Biochemist: This site mixes greasy side chains, exposed backbone and charges of both signs. How does an antibody cover the grease without stranding polar groups away from water? The target is a Sen15 domain-containing tRNA-splicing endonuclease subunit from Puccinia, possibly just one domain.

Target sequence: MSEETNERTLREAADEVPAQAASLLHAFSDLTAAQGWKHVKVQTFPTGRPSPSRLAILRGTPSPSGGERIVYPMSLHQPTNFQTLSEIFPAIGLGPGSKVLLAIVSSDSSIVYYELSEGIVSPKEVPE

Starting antibody Fv: VH: QVQLQQPGAELVKPGASVKLSCKASGYNFTYYPIHWVKQRPGHGLEWIGEINPYRGRTNYNEKIQKKATLTADKSSSTAFMQLSSLTSEDSAVYYCARIIKVSYDVVWGAGTTVTVSS VL: DILLTQSPAILSVSPGERVSFSCRASQSKFIEVHWYQQRTNGSPRLLIKYNDELESGIPSRFSGSGSGTDFTLSINSVESEDIANYYCQQVNYFPFTFGSGTKLEIK

Modelled complex:
């Protein structure tokens, strides 16, 4: 996808997720310009809930031979409902063994990345 | 390999109910939603809804929500769709599909042909 | 609802010709389309995902393009095995929707 297509797609996605718009734009810039990720793509999905009704993620490749990673951008000021996050990730096809990077963007535009795995899905009801 | 197994046909009478099955194999059934799609003869494809087997959460096409009920049985790795109060408009092929939205990896069942006949 | 309108309803072409299938969204929203082939008595077969990504195992004569509200599937040299119905789909907004379909016929 060309740079112009990526920029238009990013703006369109940001318009669809106002609560994530700023964090989405900052995380995209950080991943592409500072972290050197390749093939960064934005996607949006319905949550099946009234608020938020939609979410956005970023997909990209941290290294040329590495696997694709999924990033969920959010702002530090955003009141994040963890129950909503745990319901959303399975809905987009992230299974219990999947890993997601949370890109937490603070008011000074600094970004901290956290890896979340299995913590999106409740602990196993059956430990075996 | 990942497979979704559906019975080939169901013959039912008007006013009755039918429960269609979709048995998954080759992956962990609880990881991903199962979608259901209707195709009437001579018509295109219509999305009915999805069920996430992990906690049984569903999202329905509102236009057909009263007609269909989606459930899943984790122990048998089987998703079900119950169609109620059947009419001739419900005669169709019903597909199940596993659609992983973020990667758009899809697997389709072969479909179950439901015939509502008086 | 996002209505996906495919045109024309029927395409009739000779073997070896280039053909294009149109899919138009009813709203200017952020969507991406996926393209399916369905042969008579067959299940849908994925050809293109995310507008332009060729699915593994699909012949390179198939390609996709478009963005916004206008999307295109192309076959650069039609073969007799391509006789089928073709559908676009979106999974960005509930309810998920398929296009109205285009039937490809070979003269």

Structural biologist: Every structure and binding outcome here is computed, not measured. Numbering runs sequentially along each chain. HC and LC mark the antibody's heavy and light chains; other residues are the target's. Each trial mutates the reference, the best design so far.

Biochemist: Take LC lysine 29 to isoleucine, tyrosine 50 to serine, tyrosine 93 to lysine and phenylalanine 94 to leucine. The original residues respectively graze Glu16, hydrogen-bond to Gln43, engage Glu16 and Arg54, and cover Pro46 and Gly48. How does this variant bind?

Structural biologist: Far more weakly than the reference, by prediction, with no reliable pose. Losing so much aromatic surface may explain it, but no single mutation can be blamed.

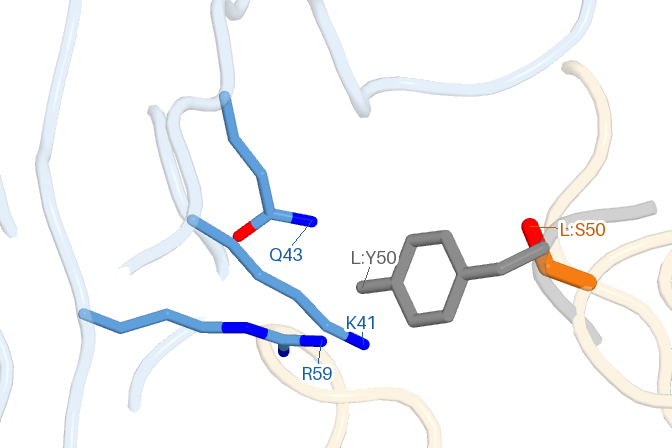
LC tyrosine 50 to serine near Lys41, Gln43 and Arg59, with the old side chain gray, the new orange and target residues blue. Throughout, dashed lines are the polar contacts of just the one model drawn; only those that persist from model to model count as bonds in the text.

Biochemist: Is LC glutamate 32 to asparagine with asparagine 92 to isoleucine an upgrade? The glutamate pairs with Lys41; the asparagine hydrogen-bonds to Thr44's backbone and Arg54.

Structural biologist: No, more of a predicted sidegrade. The Lys41 and Thr44 links go, apparently dispensable in this pose, while LC Ile92 holds Arg54 through its backbone.

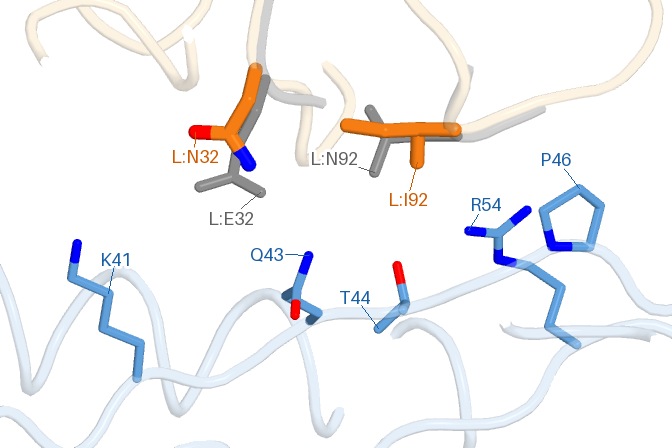
LC asparagine 92 to isoleucine and glutamate 32 to asparagine, near Lys41, Thr44 and Arg54.

Biochemist: What do LC lysine 29 to valine and phenylalanine 30 to serine do? The lysine grazes Glu16; the ring rests against Thr9, Glu12 and Val42 through Thr44.

Structural biologist: They tighten the predicted interaction, and both carry forward. LC Val29 makes no lasting contact and LC Ser30 only brushes Arg8 and Glu12, but the antibody shifts. HC Arg57 reaches Pro90, HC Asn59 bonds to Arg49, and LC Glu32 now pairs with Arg8. Shedding bulk may permit better seating.

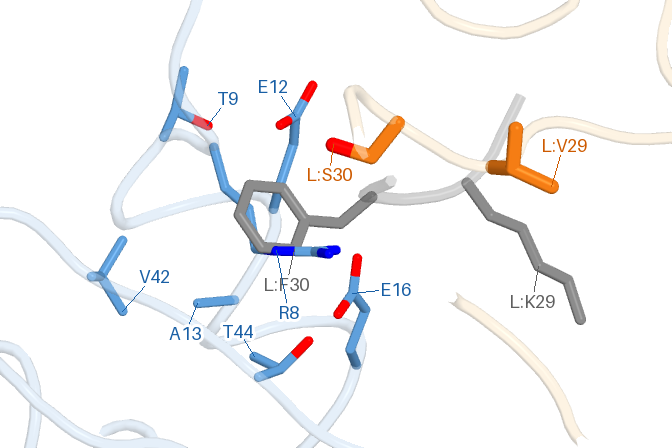
LC phenylalanine 30 to serine and lysine 29 to valine, near Thr9, Glu12 and Glu16.

Biochemist: How does binding compare with HC tyrosine 54 to asparagine and LC phenylalanine 94 to isoleucine? The tyrosine lies against Pro96 and Glu118, the phenylalanine along Pro46 through Gly48.

Structural biologist: It is expected to match the reference, which stays. The replacements keep only Pro96 and Pro46, respectively, suggesting the proline contacts suffice.

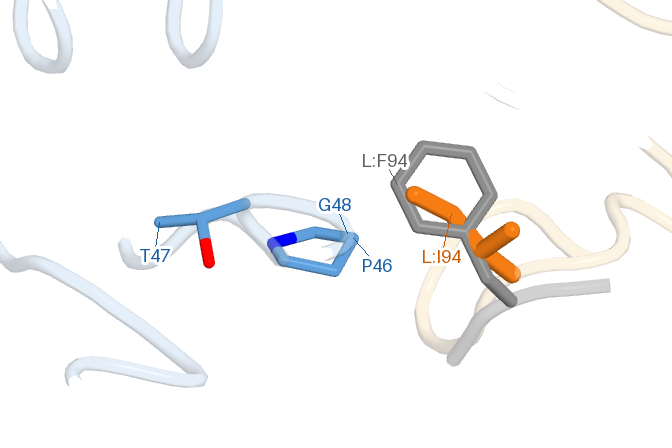
LC phenylalanine 94 to isoleucine beside Pro46, Thr47 and Gly48.

Biochemist: Is LC serine 30 to glycine with asparagine 92 to histidine an upgrade? The serine skims Arg8 and Glu12; the asparagine hydrogen-bonds to Arg8 and Arg54.

Structural biologist: A sidegrade in the predictions, so we keep the reference. The glycine loses contact, but the histidine bonds to and leans on Arg54, which also gains a salt bridge with LC Glu32. That may offset losing the Arg8 hydrogen bond.

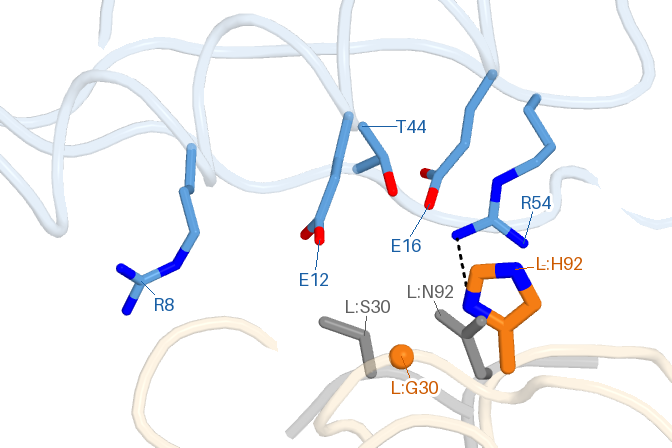
LC asparagine 92 to histidine and serine 30 to glycine, near Arg8, Glu12 and Arg54.

Biochemist: What about HC tyrosine 54 to alanine, at Pro96 and Glu118, with LC aspartate 52 to serine, where the aspartate hydrogen-bonds to Asn6?

Structural biologist: Nothing notable; the modelled interaction holds, as does the reference. Alanine still touches Pro96 and serine still bonds to Asn6, so neither the ring nor the charge seems essential.

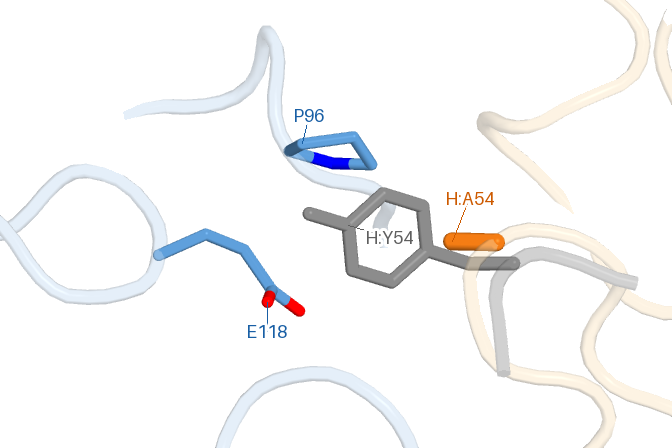
HC tyrosine 54 to alanine beside Pro96 and Glu118.

Biochemist: Consider HC valine 102 to tyrosine and LC glutamate 32 to valine. HC Val102 nestles against Arg59, Ile70 and Ile92, its backbone bonding to Gln43 and Arg59; the glutamate pairs with Arg8. How does this bind?

Structural biologist: Much more weakly, the predictions say, and no dependable pose emerges. Tyrosine may overfill the valine's niche, and valine cannot form a salt bridge, but the effects aren't separable.

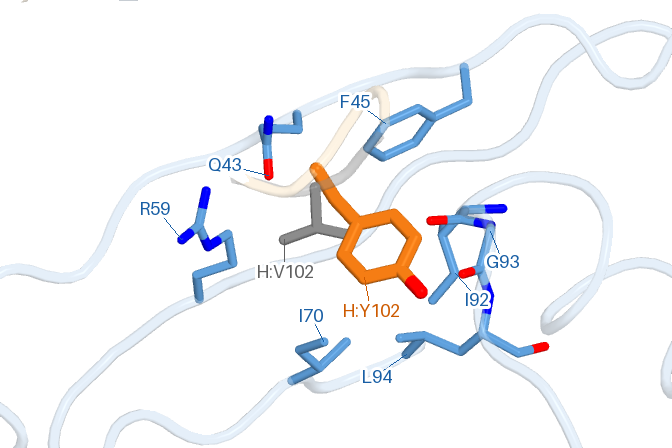
HC valine 102 to tyrosine, laid onto the earlier pose among Phe45, Arg59, Ile70 and Ile92.

Biochemist: Is HC tyrosine 31 to aspartate with LC tyrosine 50 to phenylalanine an upgrade? The former contacts Gly95 and Pro96, the latter Asn6 and Gln43.

Structural biologist: Another computed sidegrade, left behind. The Pro96 contacts and the bond to Gln43 disappear. The bonds to Gly95 and Asn6 survive, presumably because they use the antibody's backbone.

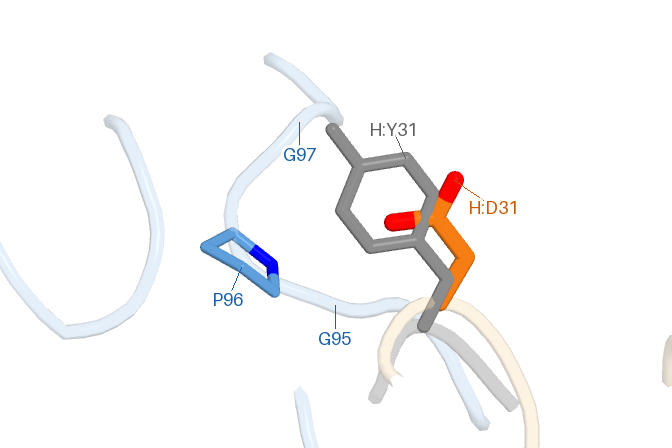
HC tyrosine 31 to aspartate beside Gly95, Pro96 and Gly97.

Biochemist: What do LC serine 30 to glutamine and asparagine 92 to isoleucine do? Again, the serine skims Arg8 and Glu12, and the asparagine bonds to Arg8 and Arg54.

Structural biologist: They loosen the predicted interaction. Glutamine bonds to Glu12, but isoleucine keeps only the backbone bond to Arg54, and HC Asn59 releases Arg49. Isoleucine was tolerated before the shift, so a polar side chain may matter more in this pose, though glutamine could share the blame.

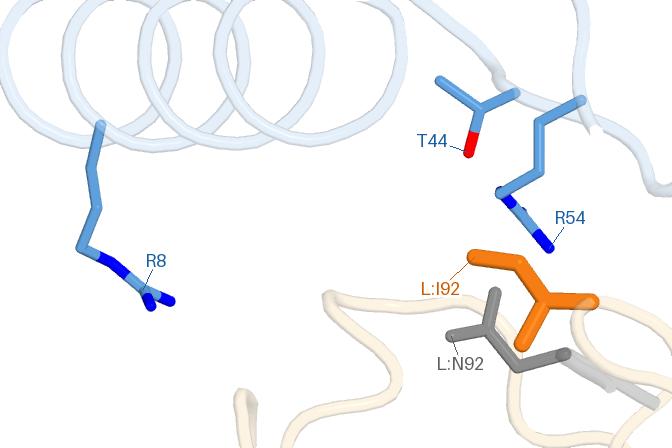
LC asparagine 92 to isoleucine near Arg8, Thr44 and Arg54.

Biochemist: Now HC tyrosine 32 to valine, arginine 57 to isoleucine and serine 103 to glycine, plus LC aspartate 52 to glutamate. The arginine pairs with Glu87 and contacts Thr47, Arg49 and Pro90. The tyrosine grazes Gly93 and Leu94, the serine grazes Arg59, and the aspartate bonds to Asn6. How does this compare?

Structural biologist: Predicted binding is far weaker. The pose moves, HC Ile57 merely brushes Gly48, LC Glu52 brushes Met1, and the other replacements lose contact. The Gly95 backbone bond goes too. Losing the arginine's network is a plausible cause, though not isolated.

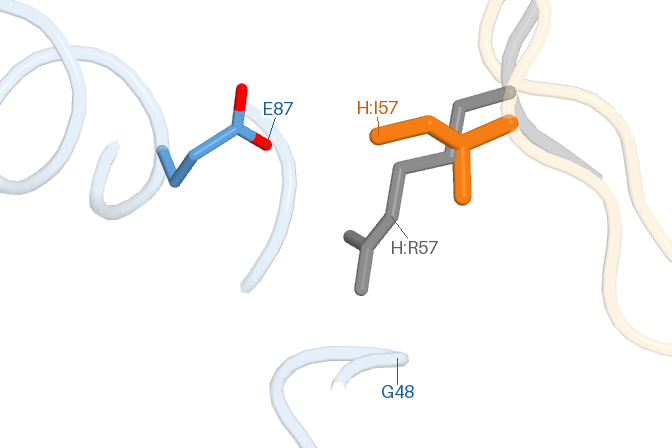
HC arginine 57 to isoleucine near Gly48 and Glu87, with the old antibody laid onto the new pose.

Biochemist: Is HC serine 103 to glutamate, with LC glutamate 32 to leucine, asparagine 51 to threonine and phenylalanine 96 to methionine, an upgrade? In order, the originals graze Arg59, pair with Arg8, bond to Asn6 and graze Pro46.

Structural biologist: No, a large predicted downgrade, without a trustworthy pose. Both hydrophobic replacements for LC Glu32 have now fared badly, hinting that Arg8 wants a polar neighbor, although neither came alone.

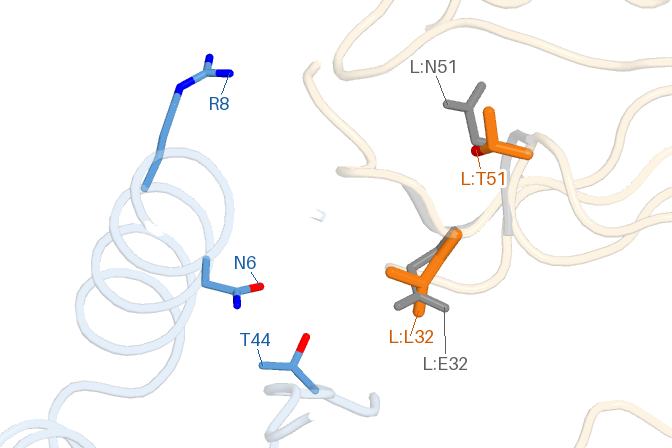
LC glutamate 32 to leucine and asparagine 51 to threonine, near Asn6, Arg8 and Thr44.

Biochemist: What do HC serine 103 to tyrosine and LC valine 91 to serine do? The old residues only just reach Arg59 and Pro46, respectively.

Structural biologist: They tighten the modelled interaction and join the reference. The tyrosine lies against Arg59, while LC Ser91 still only grazes Pro46. HC Lys101 gains bonds to the Pro90 and Ala91 backbone, and HC Asn59 to Thr47's. An aromatic face suits arginine's flat, charged tip, which may explain the gain, though the serine could contribute.

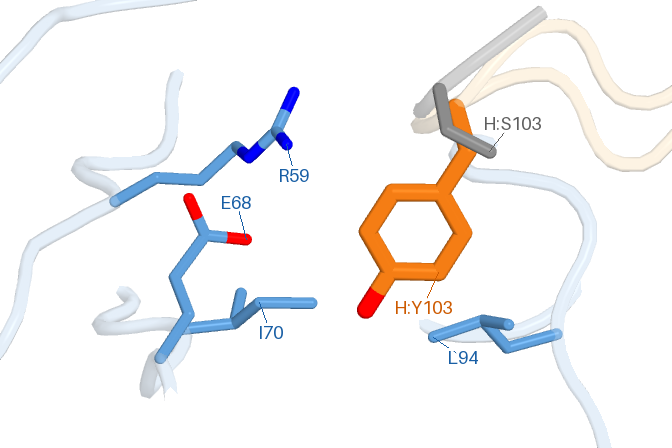
HC serine 103 to tyrosine near Arg59, Glu68 and Ile70.

Biochemist: How does HC tyrosine 103 to glycine with LC tyrosine 50 to tryptophan bind? The first covers Arg59; the second now lightly touches Asn6, Gln43 and Phe45.

Structural biologist: More weakly than the reference, by computation. Tryptophan settles against Gln43 and Phe45, but glycine hardly reaches Arg59, and heavy-chain bonds to Thr47 and Arg49 vanish. That fits a useful role for HC Tyr103, unless the bulky tryptophan is responsible.

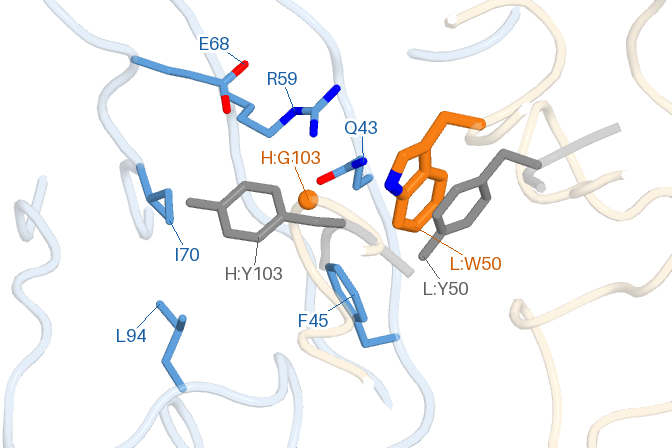
LC tyrosine 50 to tryptophan and HC tyrosine 103 to glycine, near Gln43, Phe45 and Arg59.

Biochemist: Is HC tyrosine 54 to leucine with LC phenylalanine 94 to glutamate an upgrade? Those rings cover Pro96 and Glu118, and Pro46 through Gly48.

Structural biologist: No, a predicted downgrade. Neither replacement holds a contact, and the pose shifts. HC position 54 tolerated asparagine and alanine, so I suspect the glutamate, whose charge poorly suits Pro46's nonpolar ring.

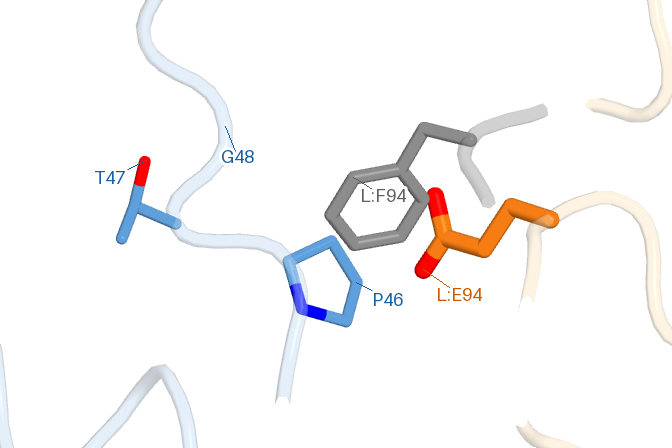
LC phenylalanine 94 to glutamate beside Pro46, Thr47 and Gly48.

Biochemist: Take HC tyrosine 31 to asparagine, proline 33 to alanine and threonine 58 to glutamate, with LC glutamate 32 to aspartate. The originals contact Gly95 and Pro96, Gly93, Arg49, and Arg8, respectively. What happens?

Structural biologist: The predicted interaction tightens, and all four are kept. HC Asn31 and HC Glu58 preserve backbone bonds to Gly95 and Arg49, and LC Asp32 still pairs with Arg8, while HC Ala33 loses Gly93. LC Ser30 gains Glu12, LC Ile31 gains Glu7, and HC Asn52 gains Pro90. The shorter acid may draw the light chain closer, but the contacts don't single out a cause.

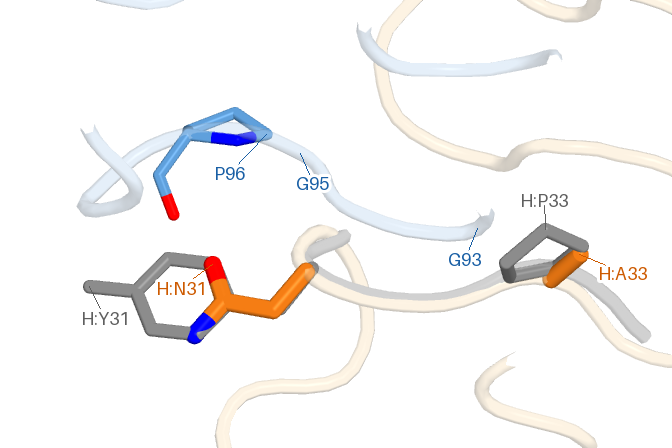
HC tyrosine 31 to asparagine and proline 33 to alanine, near Gly93, Gly95 and Pro96.

Biochemist: Which design comes out best overall?

Structural biologist: That last one, predicted to bind far better than the start, with a confidently modelled interface.

Final sequence: VH: QVQLQQPGAELVKPGASVKLSCKASGYNFTNYAIHWVKQRPGHGLEWIGEINPYRGRENYNEKIQKKATLTADKSSSTAFMQLSSLTSEDSAVYYCARIIKVYYDVVWGAGTTVTVSS VL: DILLTQSPAILSVSPGERVSFSCRASQSVSIDVHWYQQRTNGSPRLLIKYNDELESGIPSRFSGSGSGTDFTLSINSVESEDIANYYCQQSNYFPFTFGSGTKLEIK

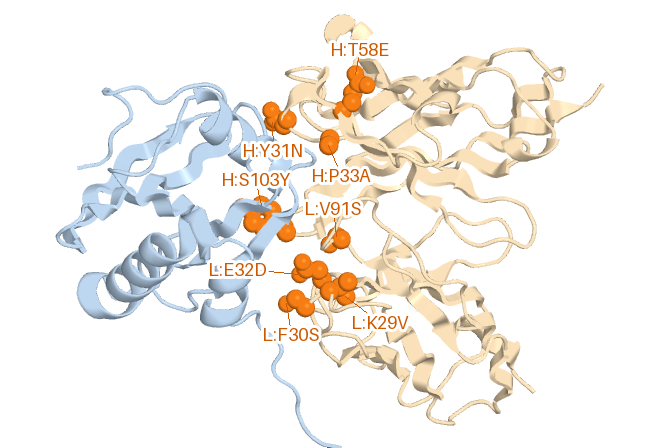
The final complex, with the target pale blue, the antibody pale orange and side chains differing from the start as orange spheres.

Biochemist: So what does this target want?

Structural biologist: The predictions favor a compact hydrophobe at HC 102 among Phe45, Ile70, Ile92 and Leu94, an aromatic at HC 103 against Arg59, and arginine at HC 57 facing Glu87. On the light chain, they favor an acid at 32 for Arg8, a hydrogen-bonding side chain at 92 for Arg54, a hydrophobe at 94 over Pro46, and a small residue at 30. HC 31, which bonds through its backbone, and HC 54 are more forgiving. Since mutations always came in groups, these preferences are inferences, as is what to avoid: bulk at HC 102, grease at LC 32, charge at LC 94, and stripping the side chains from HC 57 or HC 103.